Interviewer: What is the target, and where does the binder sit?

Designer: It is a NIPSNAP domain-containing protein from Pseudomonas. A 73-residue minibinder lies against a largely helical patch, where acidic side chains surround a proline and two valines.

Interviewer: The target sequence is: MITCHVRYVIDPYQLPAFENYSRQWIRVVTRMGGNHHGYFLPAEGANNIAYCLFSFSNLADYERYRSEAEVDPECVELVTQASEQKFILSYERSFLRPVLV

The starting binder is: SLENVENMSSKEAVKAVEEYAEKMGKSPQEVVKYLIEEYAGSENRKALKVFIRVAVLLGVDFKEIREALKKKQ

This is the structural model for those sequences.
């Protein structure tokens, strides 16, 4: 199993837009065969850092998901909204081995 | 002109599809669905991705976009 971790630098004045984006991605990744562990938005401390975590069986399944997402109209809409509204300023993606109980 | 659509921004691509549709006497929504059908069977995935984005921006129903993708697969 492989877990994708994303750290977002977001526009703190557009948190509602990012939250809506997050809710849609949780549903969409789940529909596309991923196990989404959730988005984590600012509560205390920094007001502009968010995280998400989701998993696939392996990197090959993640790569297939990425390829399919490029032509999935819901994914395309979500990516387009983020690009147009600019509520994500930057991000970094890491691939981790999960330790789960 | 739809030449070099894969190098266009989303806004440029929407405008290019709208201009092409006007010349054909058809709606942009009808034209972009046809282009998705055509490119779904081609090797040019960059152009296909752009046409799907144009369809989304033009408000084409996701069901219709998925149907257009299936016609050549």
């Amino acid at each position: 199993m492989i877990t994708c971790h994303v750290r977002y630098v977001i526009d703190p004045y557009q948190l509602p837009a990012f939250e809506n984006y997050s809710r849609q991605w949780i549903r969409v990744v789940t529909r596309m065969g991923g196990n989404h562990h959730g988005y984590f938005l600012p509560a205390e401390g920094a007001n502009n850092i968010a995280y998400c975590l989701f998993s696939f069986s392996n990197l090959a399944d993640y790569e297939r998901y990425r390829s399919e997402a490029e032509v999935d109209p819901e994914c395309v809409e979500l990516v387009t909204q983020a690009s147009e509204q600019k509520f994500i300023l930057s991000y970094e993606r890491s691939f981790l081995r999960p330790v789960l109980v | 002109s739809l030449e070099n659509v894969e190098n266009m921004s989303s806004k440029e691509a929407v405008k290019a599809v709208e201009e092409y549709a006007e010349k054909m006497g058809k709606s942009p929504q009808e034209v972009v669905k046809y282009l998705i059908e055509e490119y779904a069977g081609s090797e040019n995935r960059k152009a296909l991705k752009v046409f799907i984005r144009v369809a989304v921006l033009l408000g084409v129903d996701f069901k219709e976009i998925r149907e257009a993708l299936k016609k050549k697969q």

What is the evidence on binding?

Designer: Every structure is predicted, and each outcome is computed from the modelled interface, not measured. Each variant is built on and compared with the parent, the best design so far.

Interviewer: Start with Arg45→Phe + Lys49→Met + Phe62→Tyr in the binder. What do the old residues touch?

Designer: On helix 3, Arg45 hydrogen-bonds to the backbone of target Ser67 and Lys49 grazes target Glu70. On helix 4, Phe62 rests against target Pro73, Glu74 and Glu77. The variant is predicted to bind far worse. It cannot be placed reliably, and no single edit can be blamed.

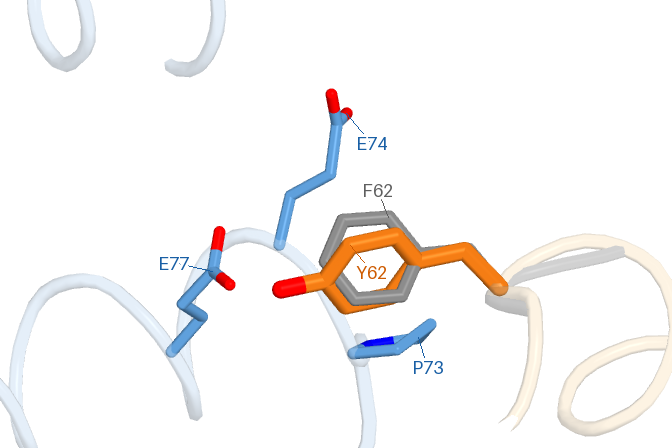
Phe62→Tyr, overlaid on the parent's pose, with the old side chain gray, the new one orange and target Pro73, Glu74 and Glu77 blue. Throughout, dashed lines are the polar contacts of just the one model drawn; a bond that most other predictions lack is treated as absent in the text.

Interviewer: What about Phe62→Trp alone, against those same three target residues?

Designer: It is predicted to bind better and becomes the parent. Tryptophan keeps those contacts and adds a hydrogen bond to target Glu77. A broad ring with a donor group probably suits this acidic edge, although binder Val56 loses target Pro73.

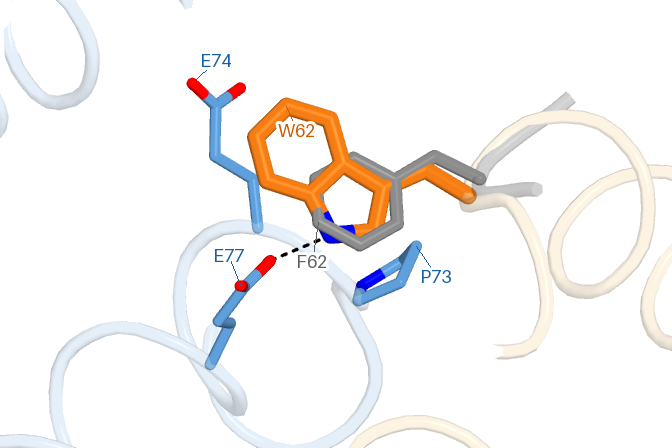
Phe62→Trp beside target Pro73, Glu74 and Glu77.

Interviewer: And Ser10→Asn, where the helix 1 serine just reaches target Glu84?

Designer: Predicted binding is about the same, so the parent stays. Asparagine hydrogen-bonds to Glu84, while binder Leu48 loses target Val71. The two changes may cancel.

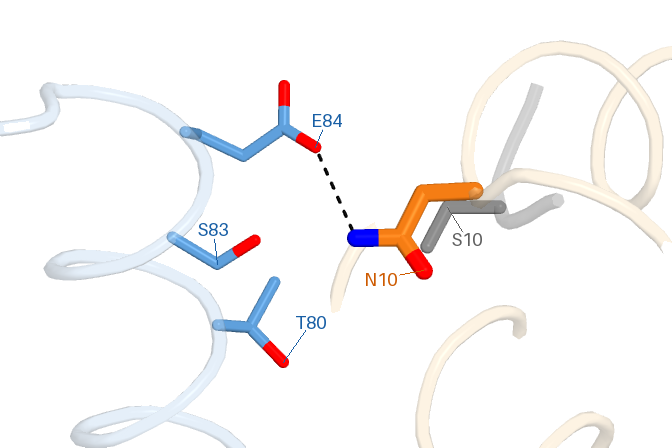
Ser10→Asn near target Thr80, Ser83 and Glu84.

Interviewer: How does Lys49→Ile + Leu57→Tyr + Ile65→Leu fare?

Designer: In this parent, Lys49 forms a salt bridge with target Glu70, Leu57 meets target Thr80, and Ile65 meets target Pro73. The variant is predicted to bind worse. Ile49 touches target Glu70 and Val71 without the bridge, Tyr57 only skims target Glu84, and Leu65 keeps Pro73. Losing the bridge or the Thr80 contact could be responsible.

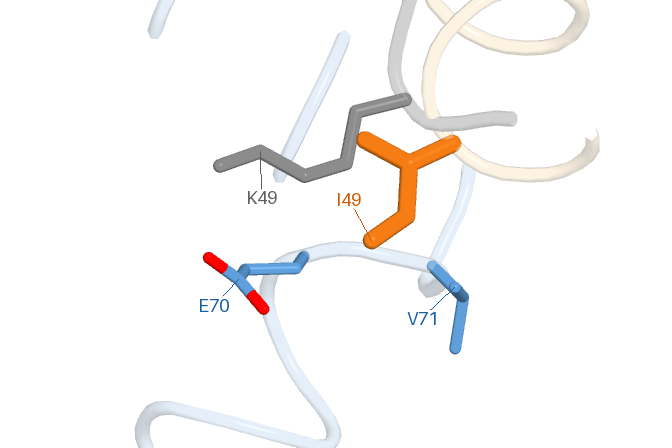
Lys49→Ile beside target Glu70 and Val71.

Interviewer: What happens with Arg53→Trp + Trp62→Phe?

Designer: Arg53 brushes target Val76 and Thr80, and Trp62 bonds to target Glu77. The pair is predicted to bind far worse, with no dependable placement. Since the starting binder docks with Phe62, the bulky Trp53 is a likely contributor.

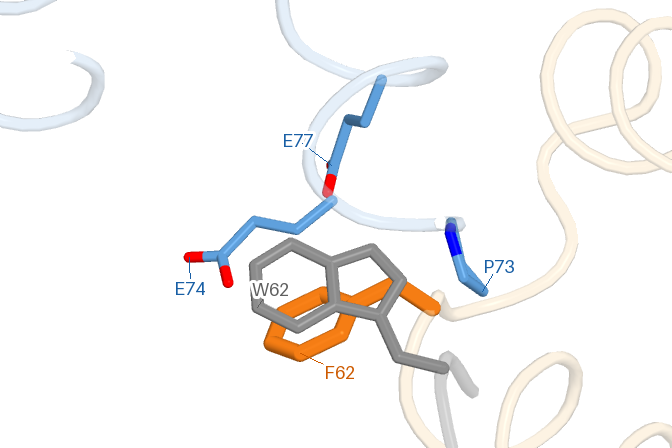
Trp62→Phe with target Pro73, Glu74 and Glu77.

Interviewer: And Leu48→Gln + Ile65→Val + Arg66→Trp?

Designer: Leu48 covers target Val71, and the other two touch target Pro73. Arg66 also forms salt bridges with target Asp72 and Glu74, though it lies near the positive target Arg31. This variant is predicted to bind far worse. Val65 and Trp66 keep Pro73, but the bridges vanish and Gln48 finds no steady partner. Nonpolar contacts gained elsewhere apparently cannot compensate.

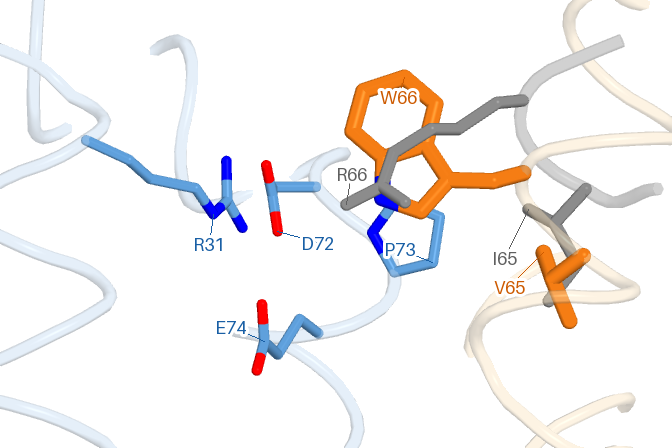
Arg66→Trp and Ile65→Val with target Arg31, Asp72, Pro73 and Glu74.

Interviewer: What of Lys49→Ala + Trp62→Phe, at the residues bonded to target Glu70 and Glu77?

Designer: That is predicted to bind worse. Alanine hardly reaches Glu70, and phenylalanine keeps its packing without the hydrogen bond. Both polar losses plausibly matter.

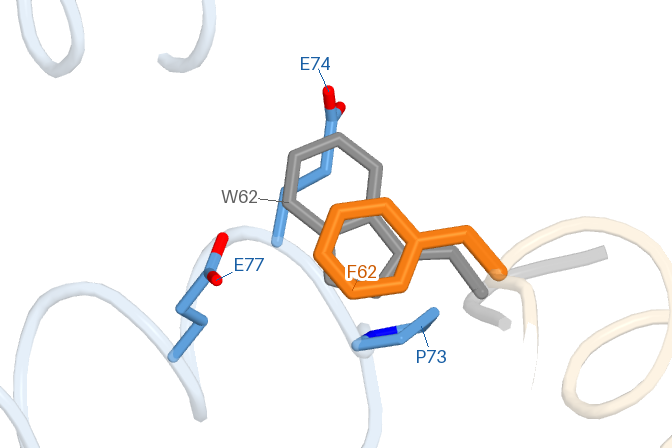
Trp62→Phe against target Pro73, Glu74 and Glu77.

Interviewer: And Lys49→Met alone, at the salt bridge to target Glu70?

Designer: It is predicted to bind far worse. Methionine still lies against Glu70 but has no charge, and binder Leu48 loses target Val71. Charge seems to matter, though the contacts don't explain why this fares worse than the alanine and isoleucine combinations.

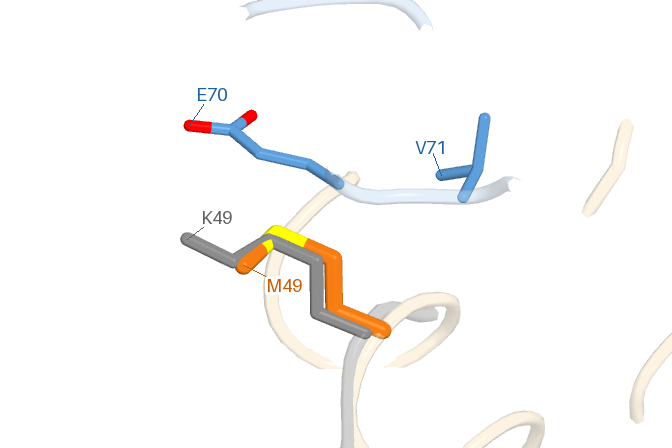
Lys49→Met beside target Glu70 and Val71.

Interviewer: How about Lys49→Tyr, at the same bridge?

Designer: This too is predicted to bind far worse. No trustworthy arrangement emerges, so I can only infer that a neutral ring substitutes poorly for the flexible, positive lysine.

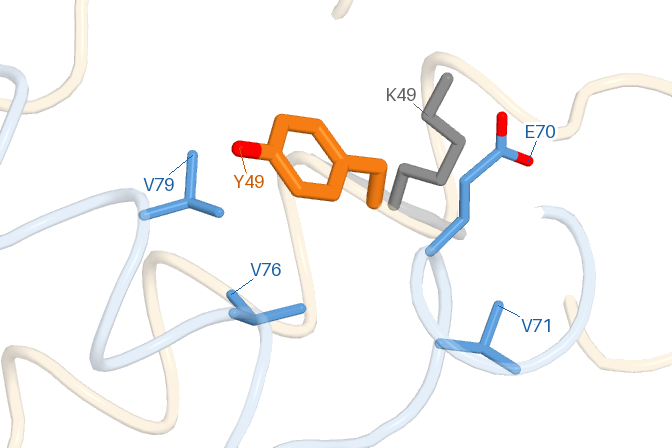
Lys49→Tyr with target Glu70, Val71, Val76 and Val79.

Interviewer: What does Arg53→Ile + Leu69→Gln do?

Designer: Arg53 only brushes target Val76 and Thr80, as Leu69 on helix 4 does target Val71. The variant is predicted to bind better, and both edits carry forward. Ile53 settles against Val76, while Gln69 hydrogen-bonds to the Val71 backbone and touches target Pro73. Binder Val56 and Leu57 gain target Thr80 and Glu84, respectively. Together these gains seem to outweigh the loss of binder Trp62's hydrogen bond and the approach of binder Asp61 to the like-charged target Glu77.

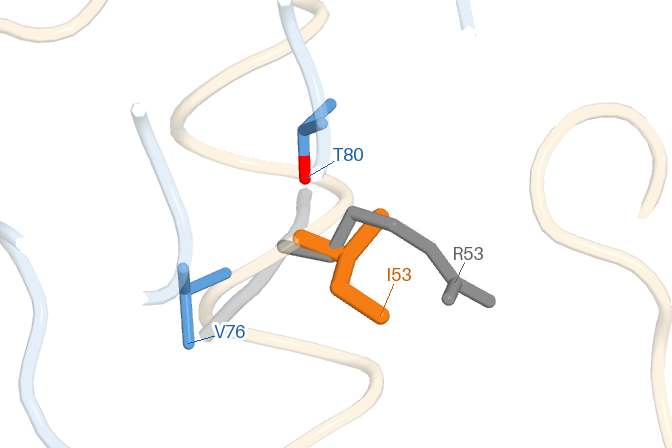
Arg53→Ile beside target Val76 and Thr80.

Interviewer: And Arg45→His + Val56→Leu?

Designer: Arg45 hydrogen-bonds to target Ser67 and leans on target Val71, while Val56 meets target Glu77 and Thr80. The result is predicted to bind far worse. Histidine loses Ser67, Leu56 trades Thr80 for target Val76, and binder Leu57 loses its contacts. Shorter reach at 45 or extra bulk at 56 may be the cause, even though binder Lys49 regains a salt bridge that this parent lacks.

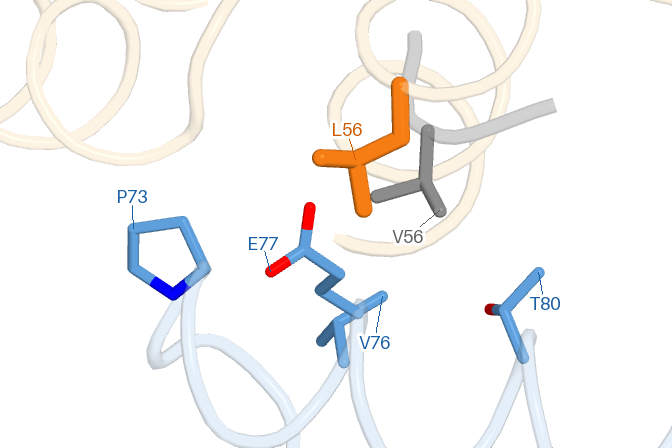
Val56→Leu among target Pro73, Val76, Glu77 and Thr80.

Interviewer: What about Lys49→Ala + Asp61→Gln?

Designer: Lys49 lies against target Glu70, and the loop residue Asp61 sits near target Glu77. The variant is predicted to bind worse. Gln61 removes the repulsion, but Ala49 makes only glancing contact. Lysine may therefore help through its length even without a bridge.

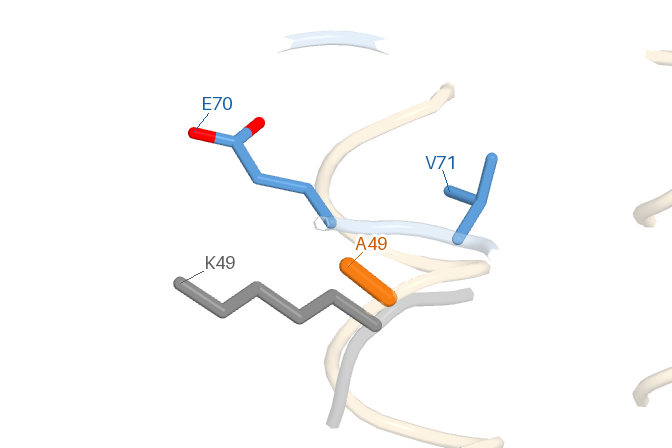
Lys49→Ala near target Glu70 and Val71.

Interviewer: And Ser10→Asn + Gly41→Ser + Val60→Leu?

Designer: Here Ser10 and the loop residue Gly41 have no consistent target contact, and Val60, also in a loop, grazes target Glu77. The variant is predicted to bind better and becomes the parent. The new residues add no contacts, so the cause is unclear. It may be indirect: binder Trp62 gains a backbone hydrogen bond to Glu77, and binder Asp61 no longer sits close to that charge.

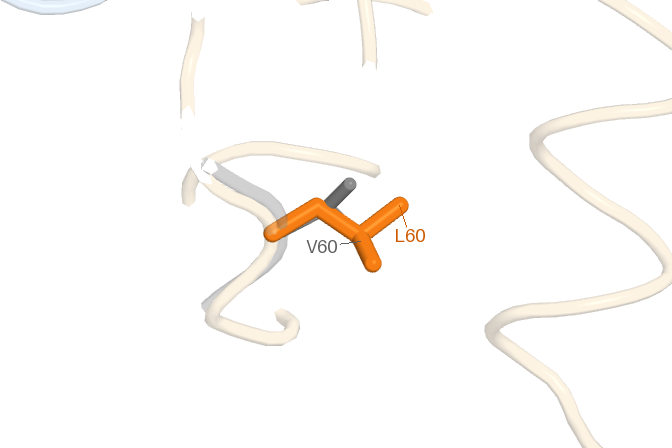
Val60→Leu, with no target residue near enough to draw.

Interviewer: How does Trp62→His fare, where the ring covers target Pro73, Glu74 and Glu77?

Designer: It is predicted to bind worse. Histidine touches all three and hydrogen-bonds to Glu77, but binder Ile52 loses Pro73 and binder Val56 loses target Thr80. The larger ring may seat the neighbouring helix better.

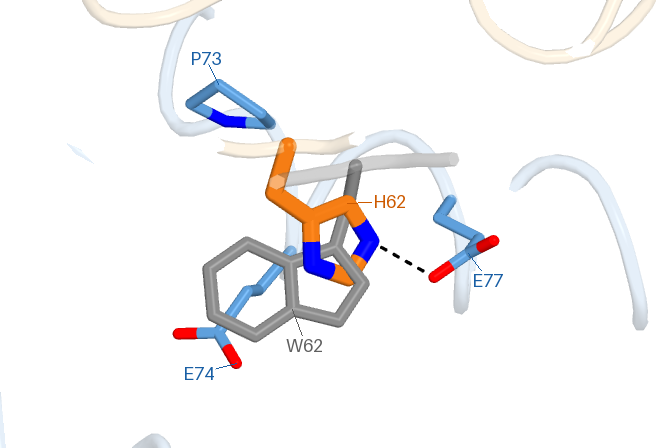
Trp62→His beside target Pro73, Glu74 and Glu77.

Interviewer: And Arg45→Val + Val56→Pro?

Designer: Arg45 holds target Ser67 and Val71, and Val56 touches target Glu77 and Thr80. This pair is predicted to bind far worse, and its position on the target is uncertain. Valine lacks arginine's reach and proline tends to disrupt helices, so either could contribute.

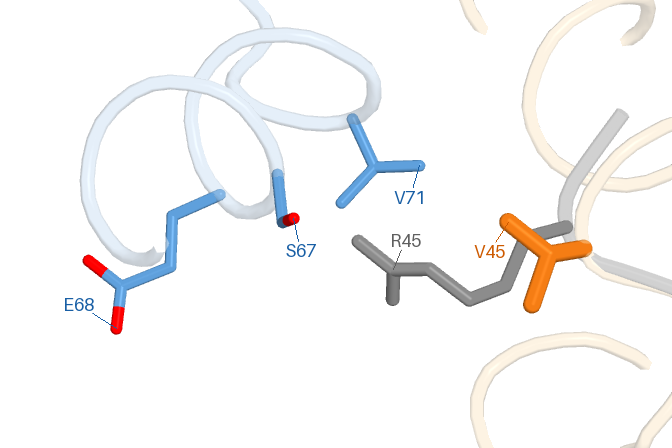
Arg45→Val with target Ser67, Glu68 and Val71.

Interviewer: What of Leu57→Asn, where leucine rests on target Thr80 and Glu84?

Designer: It is predicted to bind worse. Asparagine scarcely reaches either, and binder Asp61 again approaches target Glu77. A short polar group probably covers this surface less well.

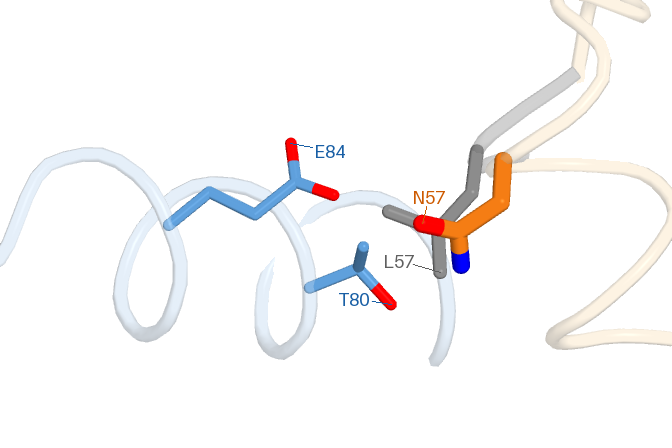
Leu57→Asn beside target Thr80 and Glu84.

Interviewer: And Ile53→Leu + Leu57→Phe + Leu60→Phe?

Designer: Ile53 meets target Val76, Leu57 meets target Thr80 and Glu84, and Leu60 skims target Glu77. The variant is predicted to bind far worse. Those contacts all persist, while binder Trp62 loses its backbone hydrogen bond. Shape may matter, but the contacts don't explain so large a drop.

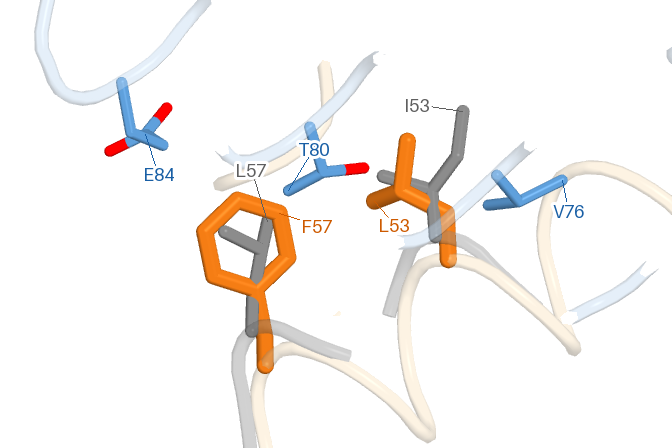
Leu57→Phe and Ile53→Leu with target Val76, Thr80 and Glu84.

Interviewer: Which design is best overall?

Designer: The one carrying Ser10→Asn + Gly41→Ser + Arg53→Ile + Val60→Leu + Phe62→Trp + Leu69→Gln. It is predicted to bind far better than the start, with a confidently modelled interface. Its sequence is: SLENVENMSNKEAVKAVEEYAEKMGKSPQEVVKYLIEEYASSENRKALKVFIIVAVLLGLDWKEIREAQKKKQ

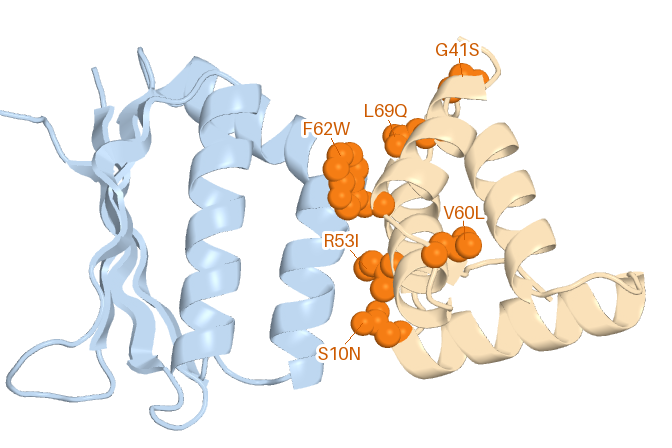
The final complex, with the target pale blue, the binder pale orange and side chains that differ from the start as orange spheres.

Interviewer: So what does this target want from a binder?

Designer: The predictions favor a nonpolar centre with polar anchors around it. Binder Leu48, Ile52, Ile53, Val56, Leu57 and Ile65 lay aliphatic side chains over target Val71, Pro73, Val76 and Thr80. At binder position 62, tryptophan is preferred to phenylalanine or histidine, and position 49 favors a long, positive lysine beside target Glu70.

Binder Arg45 and Gln69 hydrogen-bond to the target backbone, and binder Arg66 pairs with target Asp72, though support for these three comes only from combined edits. The predictions argue against neutral replacements at 49 and a short polar residue at 57. Less certainly, they disfavor aromatics at 53 or 57, leucine or proline at 56, and giving up either anchoring arginine.